# Antibody substitutions against an Xre/MbcA/ParS-like antitoxin

This site poses a problem of mixed chemistry. Its helices present aromatic and aliphatic side chains, while the adjoining loops offer a methionine, backbone polar groups and an acidic side chain near the C-terminus. A binder has to cover the greasy parts without leaving the polar ones buried and unpaired. The target is an antitoxin Xre/MbcA/ParS-like toxin-binding domain-containing protein from Gammaproteobacteria, and the binder is an antibody Fv.

Target sequence: MVRDDARQRLLDAATGYFGSRKMAEEWINSPHMGLEGMTPQEMLNSGPSVEQIMDLVHQLEQGDAP

Starting design: VH: QVQLQQSGTELVMPGASVKMSCKASGYTFKRSTMHWVKQRPGQGLEWIGSIRASTGTASHNEKFKGKATLTVDESSSTAYMQLSSLTSEDSAVYFCSRTTGFIAGLDYWGQGTSVTVSS VL: DIVLTQSPAILSVSPGERVSFSCRASQNVYIGLHWYQQRTNESPRLIIKYAEVLLSGIPSRFSGSGSGTDFTLSINSVESEDIADYYCQQEARFPLTFGGGTKLELK

The predicted pose of the binder on its target:
């Protein structure tokens, strides 16, 4: 997965989660404690493994389920 | 269903320590982070710190560093907080609350553990 | 630390009225602002995340808006079950911080 494809997949998943692209775009640039204070965009820029990216994508696709 | 069950009320003397528990059920404990929040009577909410269940790695509000010690027992799905060198300022209700995944929000809360430090 | 200032401290309204709660952050928190409800003798309950996303099971009379430093929680027709304290909380910067709260009461 190239980095541009990873970002697009993450945004698509977040759009589904938040119900809007606007919120997904804002989310990808918002810091998060679950990412050690990084934004999702900063996490993408750090060169994460495909496994890390897919884990986040799957969590977004599953929503707020326990 | 998700539940966070906290240990019971503590009445303690100044200078003592207390260790309270937060037992999780109904979700995958090791994929979550447990947070601890203080609420003094008639006052707002104050974040103490958090602990990642999978690694036992804790982060603290600097204000509570040295006061609060956070631990987890993954095998029993239980998080613990120990408060040391208790003073009247520590009399409060202490909540545990979780986050899961990378999204946000303290979405489930325990019922609270009341700590009263007698004089 | 990011300070969240909630105003007013107390909202006194009649049933059926619209009410709004203000939360202002001392620094940009982007959309990392969440709202909690706490009824007397209960634990806090997450009602809105990321400024505007209503949690499942929360009545549609609740809504949220804002980004950056200025955020609003609204109830478009207050019901007696809405009597509670309301807190905003930011997740943009360590440490996590809460606002001082706004108490909603009925006249």
């Amino acid at each position: 997965m190239v980095r541009d494809d990873a970002r697009q997949r993450l945004l698509d998943a977040a759009t589904g989660y938040f119900g809007s692209r606007k919120m997904a775009e804002e989310w990808i640039n918002s810091p998060h404690m679950g990412l050690e204070g990084m934004t999702p965009q900063e996490m993408l820029n750090s060169g994460p493994s495909v496994e890390q990216i897919m884990d986040l994508v799957h969590q977004l696709e599953q929503g707020d389920a326990p | 269903q998700v539940q966070l069950q906290q240990s019971g009320t503590e009445l303690v003397m100044p200078g003592a320590s207390v260790k309270m528990s937060c037992k999780a059920s109904g979700y995958t404990f090791k994929r979550s982070t447990m947070h601890w929040v203080k609420q003094r009577p008639g006052q707002g909410l104050e974040w103490i710190g958090s602990i990642r269940a999978s690694t036992g790695t804790a982060s603290h509000n600097e204000k509570f560093k040295g006061k609060a010690t956070l631990t987890v027992d993954e095998s029993s799905s239980t998080a613990y907080m120990q408060l040391s060198s208790l003073t009247s300022e520590d009399s409060a209700v202490y909540f545990c609350s979780r986050t899961t995944g990378f999204i946000a929000g303290l979405d489930y809360w325990g019922q609270g553990t009341s700590v009263t430090v007698s004089s | 630390d990011i300070v969240l200032t909630q105003s007013p401290a107390i909202l006194s309204v009649s049933p059926g009225e619209r009410v709004s709660f203000s939360c202002r952050a001392s620094q940009n928190v982007y959309i990392g602002l969440h709202w909690y409800q706490q009824r007397t003798n209960e634990s806090p309950r997450l009602i809105i995340k990321y400024a505007e996303v209503l949690l499942s099971g929360i009545p549609s009379r609740f809504s949220g808006s804002g980004s950056g430093t200025d955020f609003t929680l609204s109830i478009n027709s207050v019901e007696s079950e809405d009597i509670a304290d309301y807190y905003c909380q930011q997740e943009a910067r360590f440490p996590l911080t809460f606002g001082g709260g706004t108490k909603l009461e009925l006249k």

All structures and outcomes here are computed, and none has been confirmed by experiment. Binder residues are labelled heavy or light and numbered sequentially along each chain, not by an antibody scheme; unlabelled residues belong to the target. Each variant is built on and compared with the working design, the best one so far.

## Heavy F102Y + light G32P

The heavy F102Y + light G32P substitutions are predicted to enhance affinity for the target. In CDR-H3, the tyrosine keeps the phenylalanine's packing on L35 and L56 and its backbone hydrogen bond to Q59, but drops the bond to H32 and the packing on G34 and Q59. In CDR-L1, proline meets S30 and H32, where glycine made no lasting contact, and may also stiffen the loop. Heavy W47 now reaches M33. Neither substitution can be credited alone, and both enter the working design.

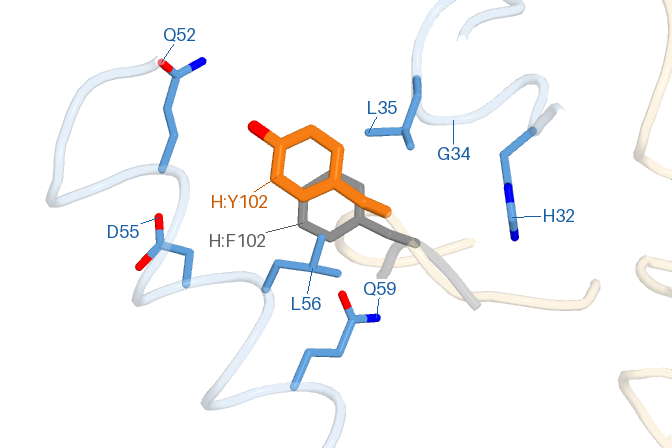
Heavy F102Y near H32, L35, L56 and Q59, with the old side chain gray, the new one orange and target residues blue. The close-ups each come from a single predicted structure, whose polar contacts are dashed; a bond that most other predictions lack is treated as absent in the text.

## Heavy Y102T + light P32H + light E52Y

Heavy Y102T + light P32H + light E52Y: probably a far worse binder, as modelled. The complex cannot be placed reliably, so only the old contacts are known. Threonine may be too short to cover L35 and L56 as heavy Y102 does, and the larger rings may crowd the spots where light P32 meets S30 and H32 and light E52 meets M23.

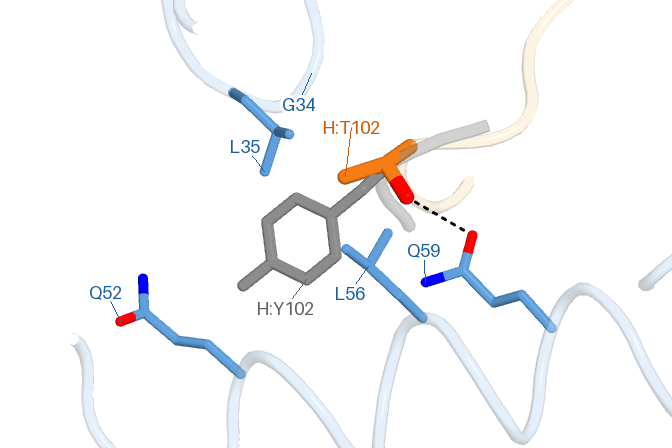
Heavy Y102T beside target G34, L35, L56 and Q59.

## Light E91W + light P95M

For this binder, light E91W + light P95M is expected to hinder binding severely. In the working design, light E91 in CDR-L3 forms a backbone-to-backbone hydrogen bond with M33, which light P95 only grazes. No dependable structure emerges for the variant. A bulky indole or the loss of proline's constraint could distort the loop that makes this bond.

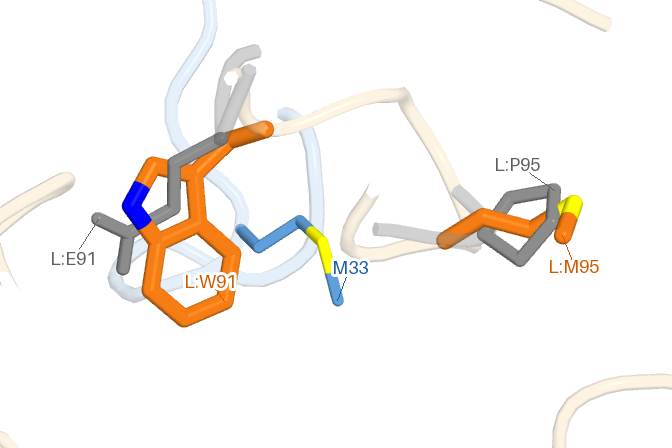
Light E91W + light P95M near target M33, overlaid on the earlier design's pose.

## Heavy G101K + light Y30M + light A92Y

The heavy G101K + light Y30M + light A92Y substitutions reduce predicted affinity. Light Y30 lies against S30 and P31, whereas methionine holds only S30. The new light Y92 takes up P31, and heavy K101, like the glycine before it, only skims the target. Heavy R52 gains a salt bridge to E36, but heavy W47 leaves M33 and light I31 leaves F18, so lost hydrophobic packing may outweigh the polar gains.

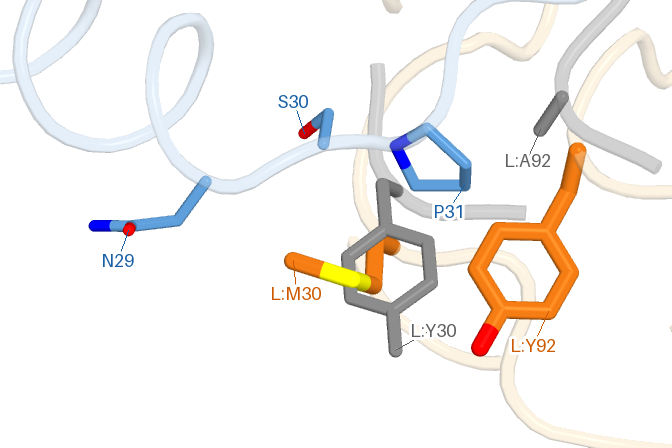
Light Y30M + light A92Y beside target N29, S30 and P31.

## Light Y30L + light P32E + light K49L

Light Y30L + light P32E + light K49L: a much weaker binder in the prediction, with no trustworthy bound structure. The first two substitutions replace the rings that cover S30, P31 and H32. The third removes the positive charge that light K49, a framework residue, pairs with D64. Leucine cannot form that salt bridge, though any of the three could be responsible.

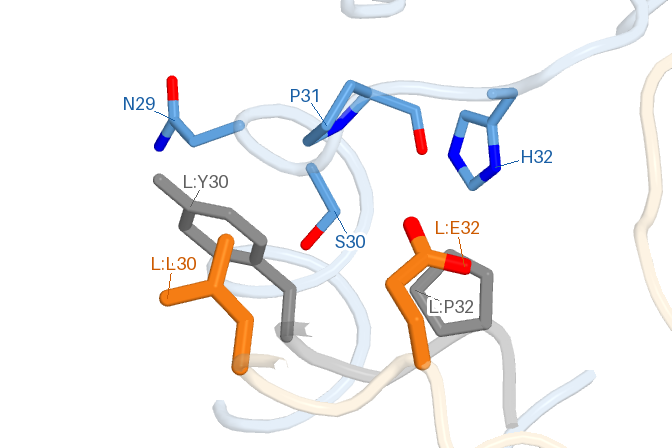
Light P32E + light Y30L with target N29, S30, P31 and H32.

## Light Y50V + light L55H + light A92L

For this binder, light Y50V + light L55H + light A92L greatly hinders modelled binding and leaves the pose uncertain. Light Y50 in CDR-L2 sits among Y17, F18, W27 and H32 and hydrogen-bonds to H32. Valine has neither the reach nor the hydroxyl for that role. This is a plausible cause, although light L55 on D64 and light A92 at the edge of P31 to M33 also change.

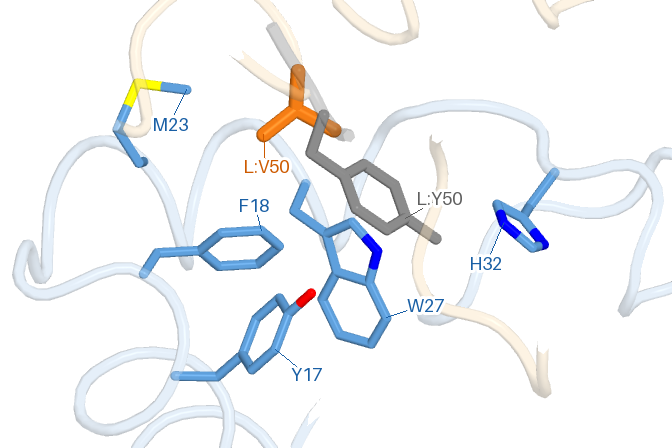
Light Y50V among target Y17, F18, W27 and H32.

## Heavy G26P + heavy I103K

The heavy G26P + heavy I103K substitutions are predicted to lower affinity. Heavy I103 rests on Q59 and L60. Lysine keeps the Q59 packing and bonds to the G63 backbone, but gives up L60 and the backbone hydrogen bond to Q59. A charged side chain probably suits the leucine surface poorly. Heavy P26 loses the glycine's faint contact with P66.

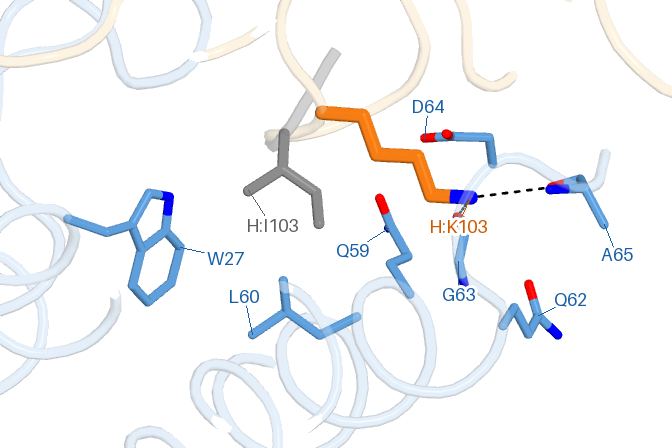
Heavy I103K near target Q59, L60, G63 and D64.

## Heavy D107N + light V53T + light E91S

Heavy D107N + light V53T + light E91S: probably a better binder, as computed. Heavy N107 edges up to D64, where the aspartate had no stable contact, and heavy Y108 gains a hydrogen bond to the D64 backbone. Removing a negative charge may ease the approach to this acidic residue. Light S91 preserves the main-chain bond with M33, which therefore does not need glutamate. Light T53 keeps F18 and releases Y17. All three are carried forward, with their separate effects unresolved.

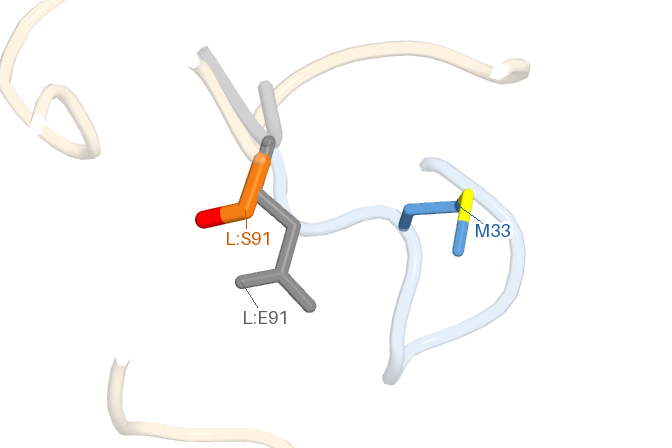
Light E91S beside target M33.

## Heavy I103F + heavy A104G + light S91Y

For this binder, heavy I103F + heavy A104G + light S91Y is predicted to impair binding sharply, and no credible pose results. Phenylalanine may not fit where heavy I103 meets L56, Q59 and L60, and glycine in place of heavy A104, which grazes Y17, may loosen CDR-H3. Tyrosine at light 91, like tryptophan earlier, puts a large ring beside the backbone bond to M33.

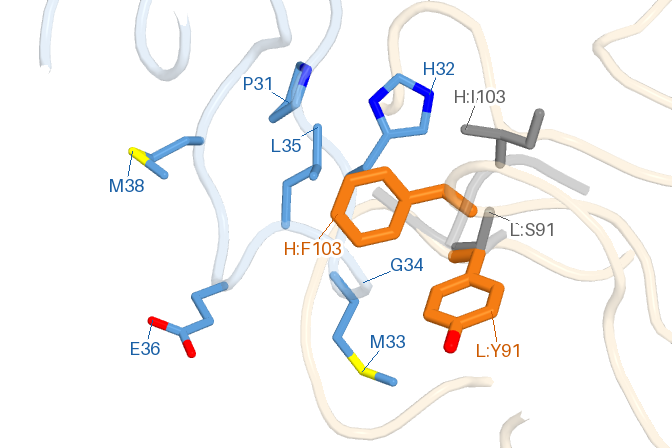
Heavy I103F + light S91Y overlaid on the earlier design's pose, with target P31 through E36 and M38.

## Heavy G101N + light I31P + light P32N

The heavy G101N + light I31P + light P32N substitutions greatly reduce computed affinity. Light I31 covers E26 and W27, while proline there covers M23 and E26. Light N32 exchanges packing on S30 and H32 for a hydrogen bond to S30. Heavy N101 adds backbone bonds to H32 and G34, but heavy Y102 loses its bond to Q59 and heavy Y108 its bond to D64. The new hydrogen bonds apparently do not repay the disruption.

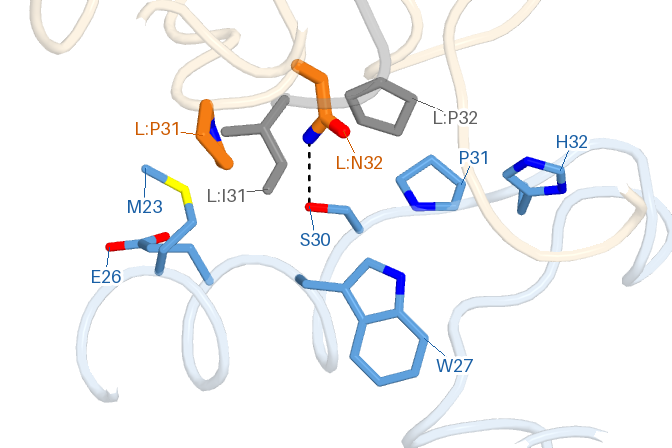
Light I31P + light P32N near target M23, E26, W27, S30 and H32.

## Heavy I103N + light Y50S + light R93Y

Heavy I103N + light Y50S + light R93Y: expected to be a far poorer binder. Its placement on the target is unresolved. Small polar groups replace both the isoleucine on L56, Q59 and L60 and the tyrosine in the target's aromatic cluster, probably stripping away much of the nonpolar contact. Light R93, which lies on P31, changes too.

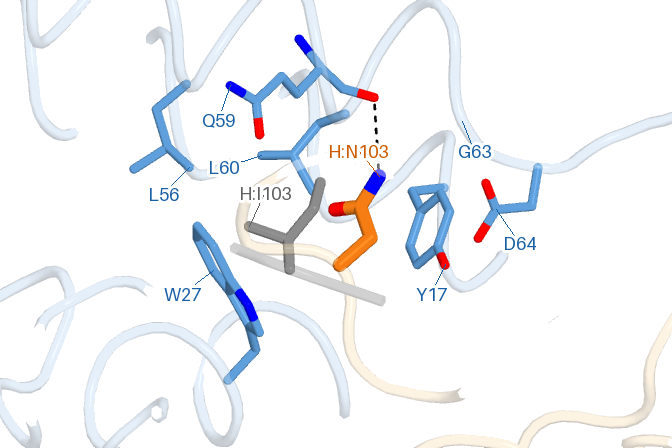
Heavy I103N with target Y17, W27, L56, Q59 and L60.

## Light Y50L + light T53V + light R93I

For this binder, light Y50L + light T53V + light R93I strongly hinders predicted binding, again without a reliable complex. Valine at light 53, next to F18, is tolerated in earlier designs and seems the least likely cause. Leucine at light 50 is hydrophobic but lacks the ring and hydroxyl that engage the aromatic cluster, so greasiness alone may be insufficient. Replacing light R93 against P31 could also contribute.

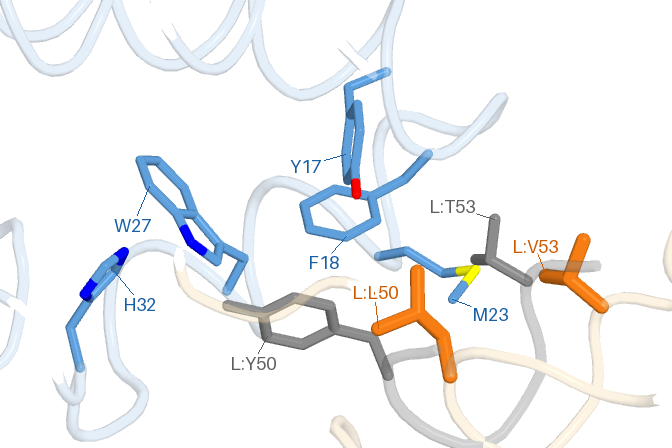
Light Y50L + light T53V beside target Y17, F18, W27 and H32.

## Heavy I103Q + light S56Q

The heavy I103Q + light S56Q substitutions are expected to cut affinity steeply. The new contacts cannot be assigned with confidence. Light S56 only brushes D64, so suspicion falls mainly on heavy 103, where a polar amide replaces the branched hydrocarbon facing L56 and L60.

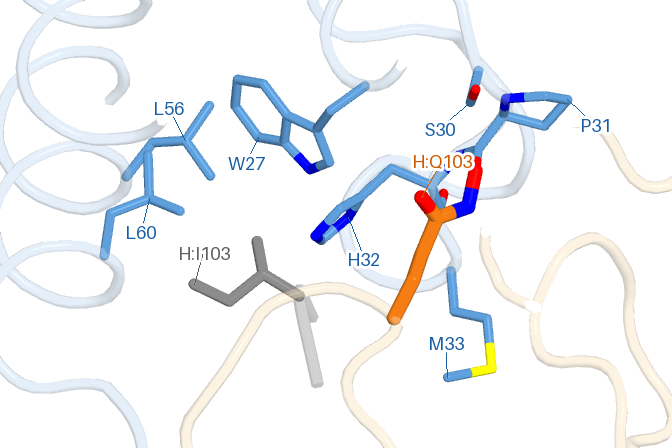
Heavy I103Q with target W27, H32, L56 and L60.

## Heavy A53P + heavy A104S + light R93T

Heavy A53P + heavy A104S + light R93T: probably a stronger binder, by prediction. Heavy 53 has no persistent target contact before or after. Heavy S104 adds faint contacts with G63 and D64 to the one with Y17, and light T93 gives up P31 and just reaches M33. These local contacts do not explain the gain.

Elsewhere, heavy Y27 settles on P66, heavy R98 bonds to the A65 backbone and heavy T100 meets Q62, although the salt bridge from heavy R31 to D55 is lost. A closer fit to the target's C-terminal tail may be the benefit. All three substitutions join the working design.

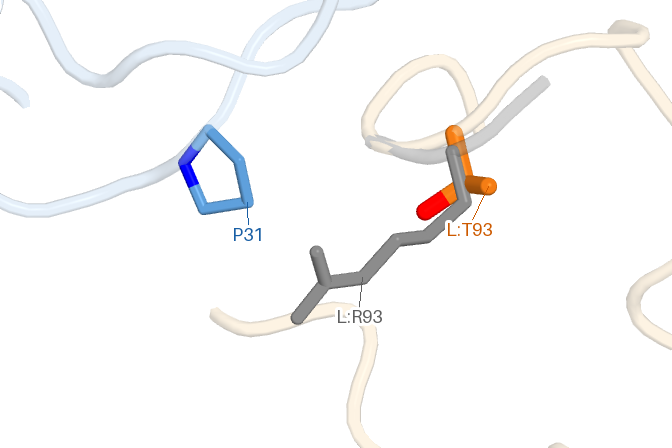
Light R93T beside target P31.

## Heavy R98H + heavy T100N

For this binder, heavy R98H + heavy T100N is computed to weaken binding greatly. The shorter histidine loses arginine's hydrogen bond to the A65 backbone. Asparagine retains threonine's bond to the G63 backbone but none of its packing on Q59, Q62 and G63. Heavy N107 also loses a hydrogen bond to D64 and light L55 its packing there, suggesting that the hold on the whole tail loosens.

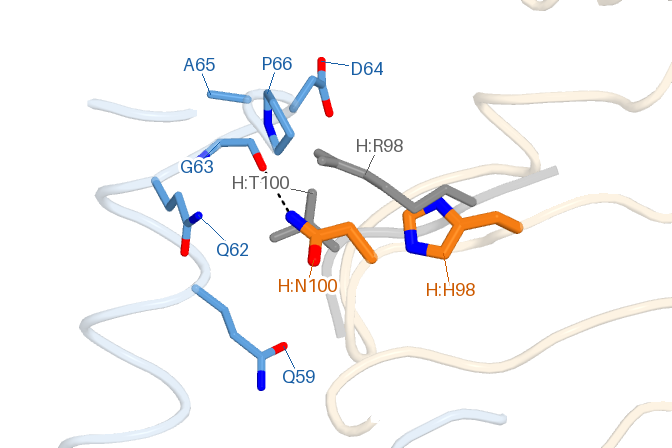
Heavy T100N + heavy R98H along target Q59 and Q62 through P66.

## Heavy R52G + light L96E

The heavy R52G + light L96E substitutions sharply reduce modelled affinity. Heavy 52 loses only a glancing contact with G34. Light E96 still lies against M33, but now sets a carboxylate where leucine offered a nonpolar surface, probably at a cost in desolvation. The tail contacts from heavy Y27 to P66, heavy R98 to A65 and heavy T100 to Q62 also disappear.

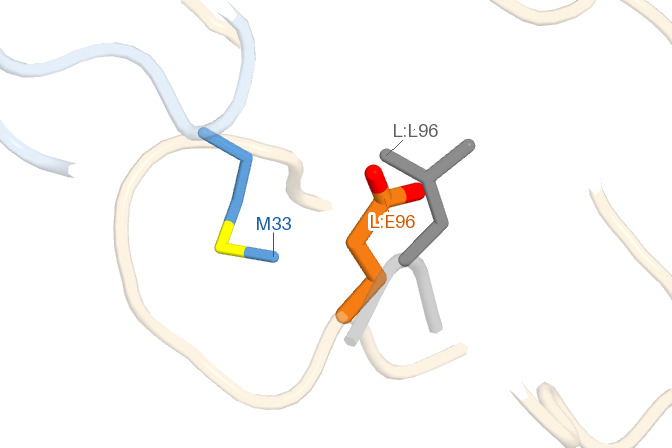
Light L96E beside target M33.

## Heavy G26A + heavy I103V

Heavy G26A + heavy I103V: predicted to be a far worse binder. Valine keeps Q59 and L60 but trades isoleucine's packing on Y17 for a backbone hydrogen bond. Heavy A26 loses a marginal contact with P66, and its neighbour heavy Y27 stops packing there. Isoleucine's extra carbon or glycine's backbone freedom may matter, but these modest shifts only partly explain so large a drop.

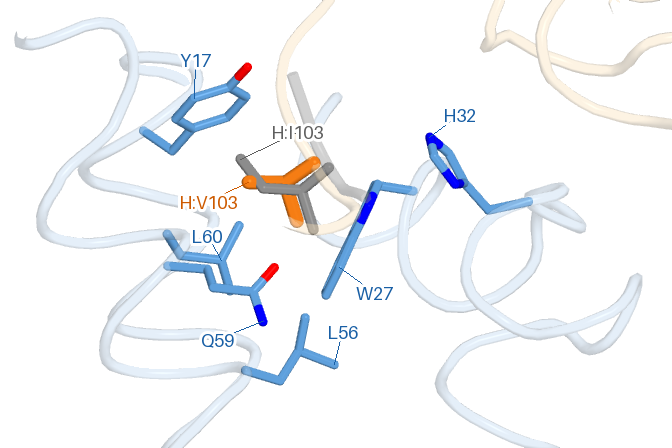
Heavy I103V among target Y17, W27, L56, Q59 and L60.

## Heavy I103F + heavy N107D + light Y30G

For this binder, heavy I103F + heavy N107D + light Y30G is expected to hinder binding greatly. Phenylalanine keeps L60 but shifts from Y17 and Q59 to W27 and L56. Heavy D107 replaces a hydrogen bond to D64 with a nearby like charge, and light G30 has no ring to lay over S30 and P31. Repulsion and lost packing probably both contribute, and the working design stays unchanged.

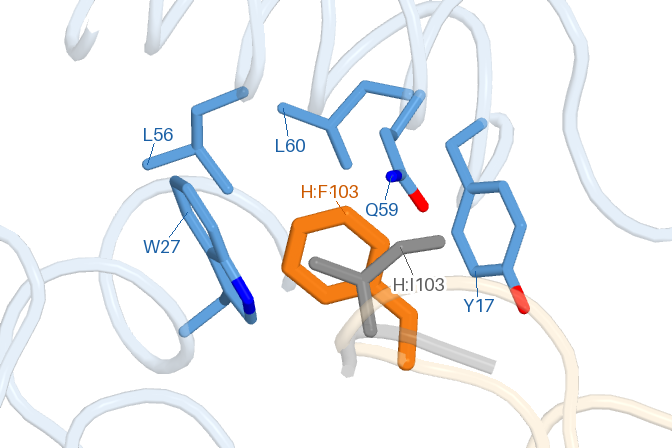
Heavy I103F among target Y17, W27, L56, Q59 and L60.

## Heavy A53P+F102Y+A104S+D107N with light G32P+V53T+E91S+R93T

The best design overall carries these eight substitutions. It is predicted to bind far better than the starting design, and its interface is modelled with confidence.

Final design: VH: QVQLQQSGTELVMPGASVKMSCKASGYTFKRSTMHWVKQRPGQGLEWIGSIRPSTGTASHNEKFKGKATLTVDESSSTAYMQLSSLTSEDSAVYFCSRTTGYISGLNYWGQGTSVTVSS VL: DIVLTQSPAILSVSPGERVSFSCRASQNVYIPLHWYQQRTNESPRLIIKYAETLLSGIPSRFSGSGSGTDFTLSINSVESEDIADYYCQQSATFPLTFGGGTKLELK

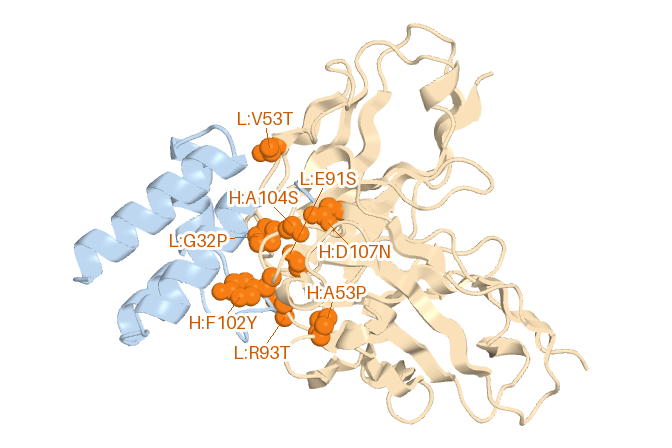
The whole final complex, with the target pale blue, the binder pale orange and side chains that differ from the start as orange spheres.

## What this target wants

Every variant changes several residues, so preferences at single positions are inferences. On the helices, the predictions favor tyrosine at light 50 against Y17, F18, W27 and H32, isoleucine at heavy 103 against Y17, Q59 and L60, and an aromatic ring at heavy 102 over L35 and L56. Every variant that replaces light Y50 or heavy I103 is predicted to bind worse, even when the replacement is hydrophobic.

Along the S30 to M33 loop, they favor the packing of light Y30 and light P32, with light I31 on nearby W27. M33 is best surrounded by nonpolar side chains (heavy W47, light F94 and light L96), with its backbone paired to light 91 and light 92. At the tail, they favor hydrogen bonds from heavy R98, heavy T100, heavy N107 and heavy Y108, plus the positive charge of light K49 opposite D64.

The predictions argue against acids facing D64 or the M33 side chain, large rings at light 91, polar residues at heavy 103, and giving up established packing for extra hydrogen bonds.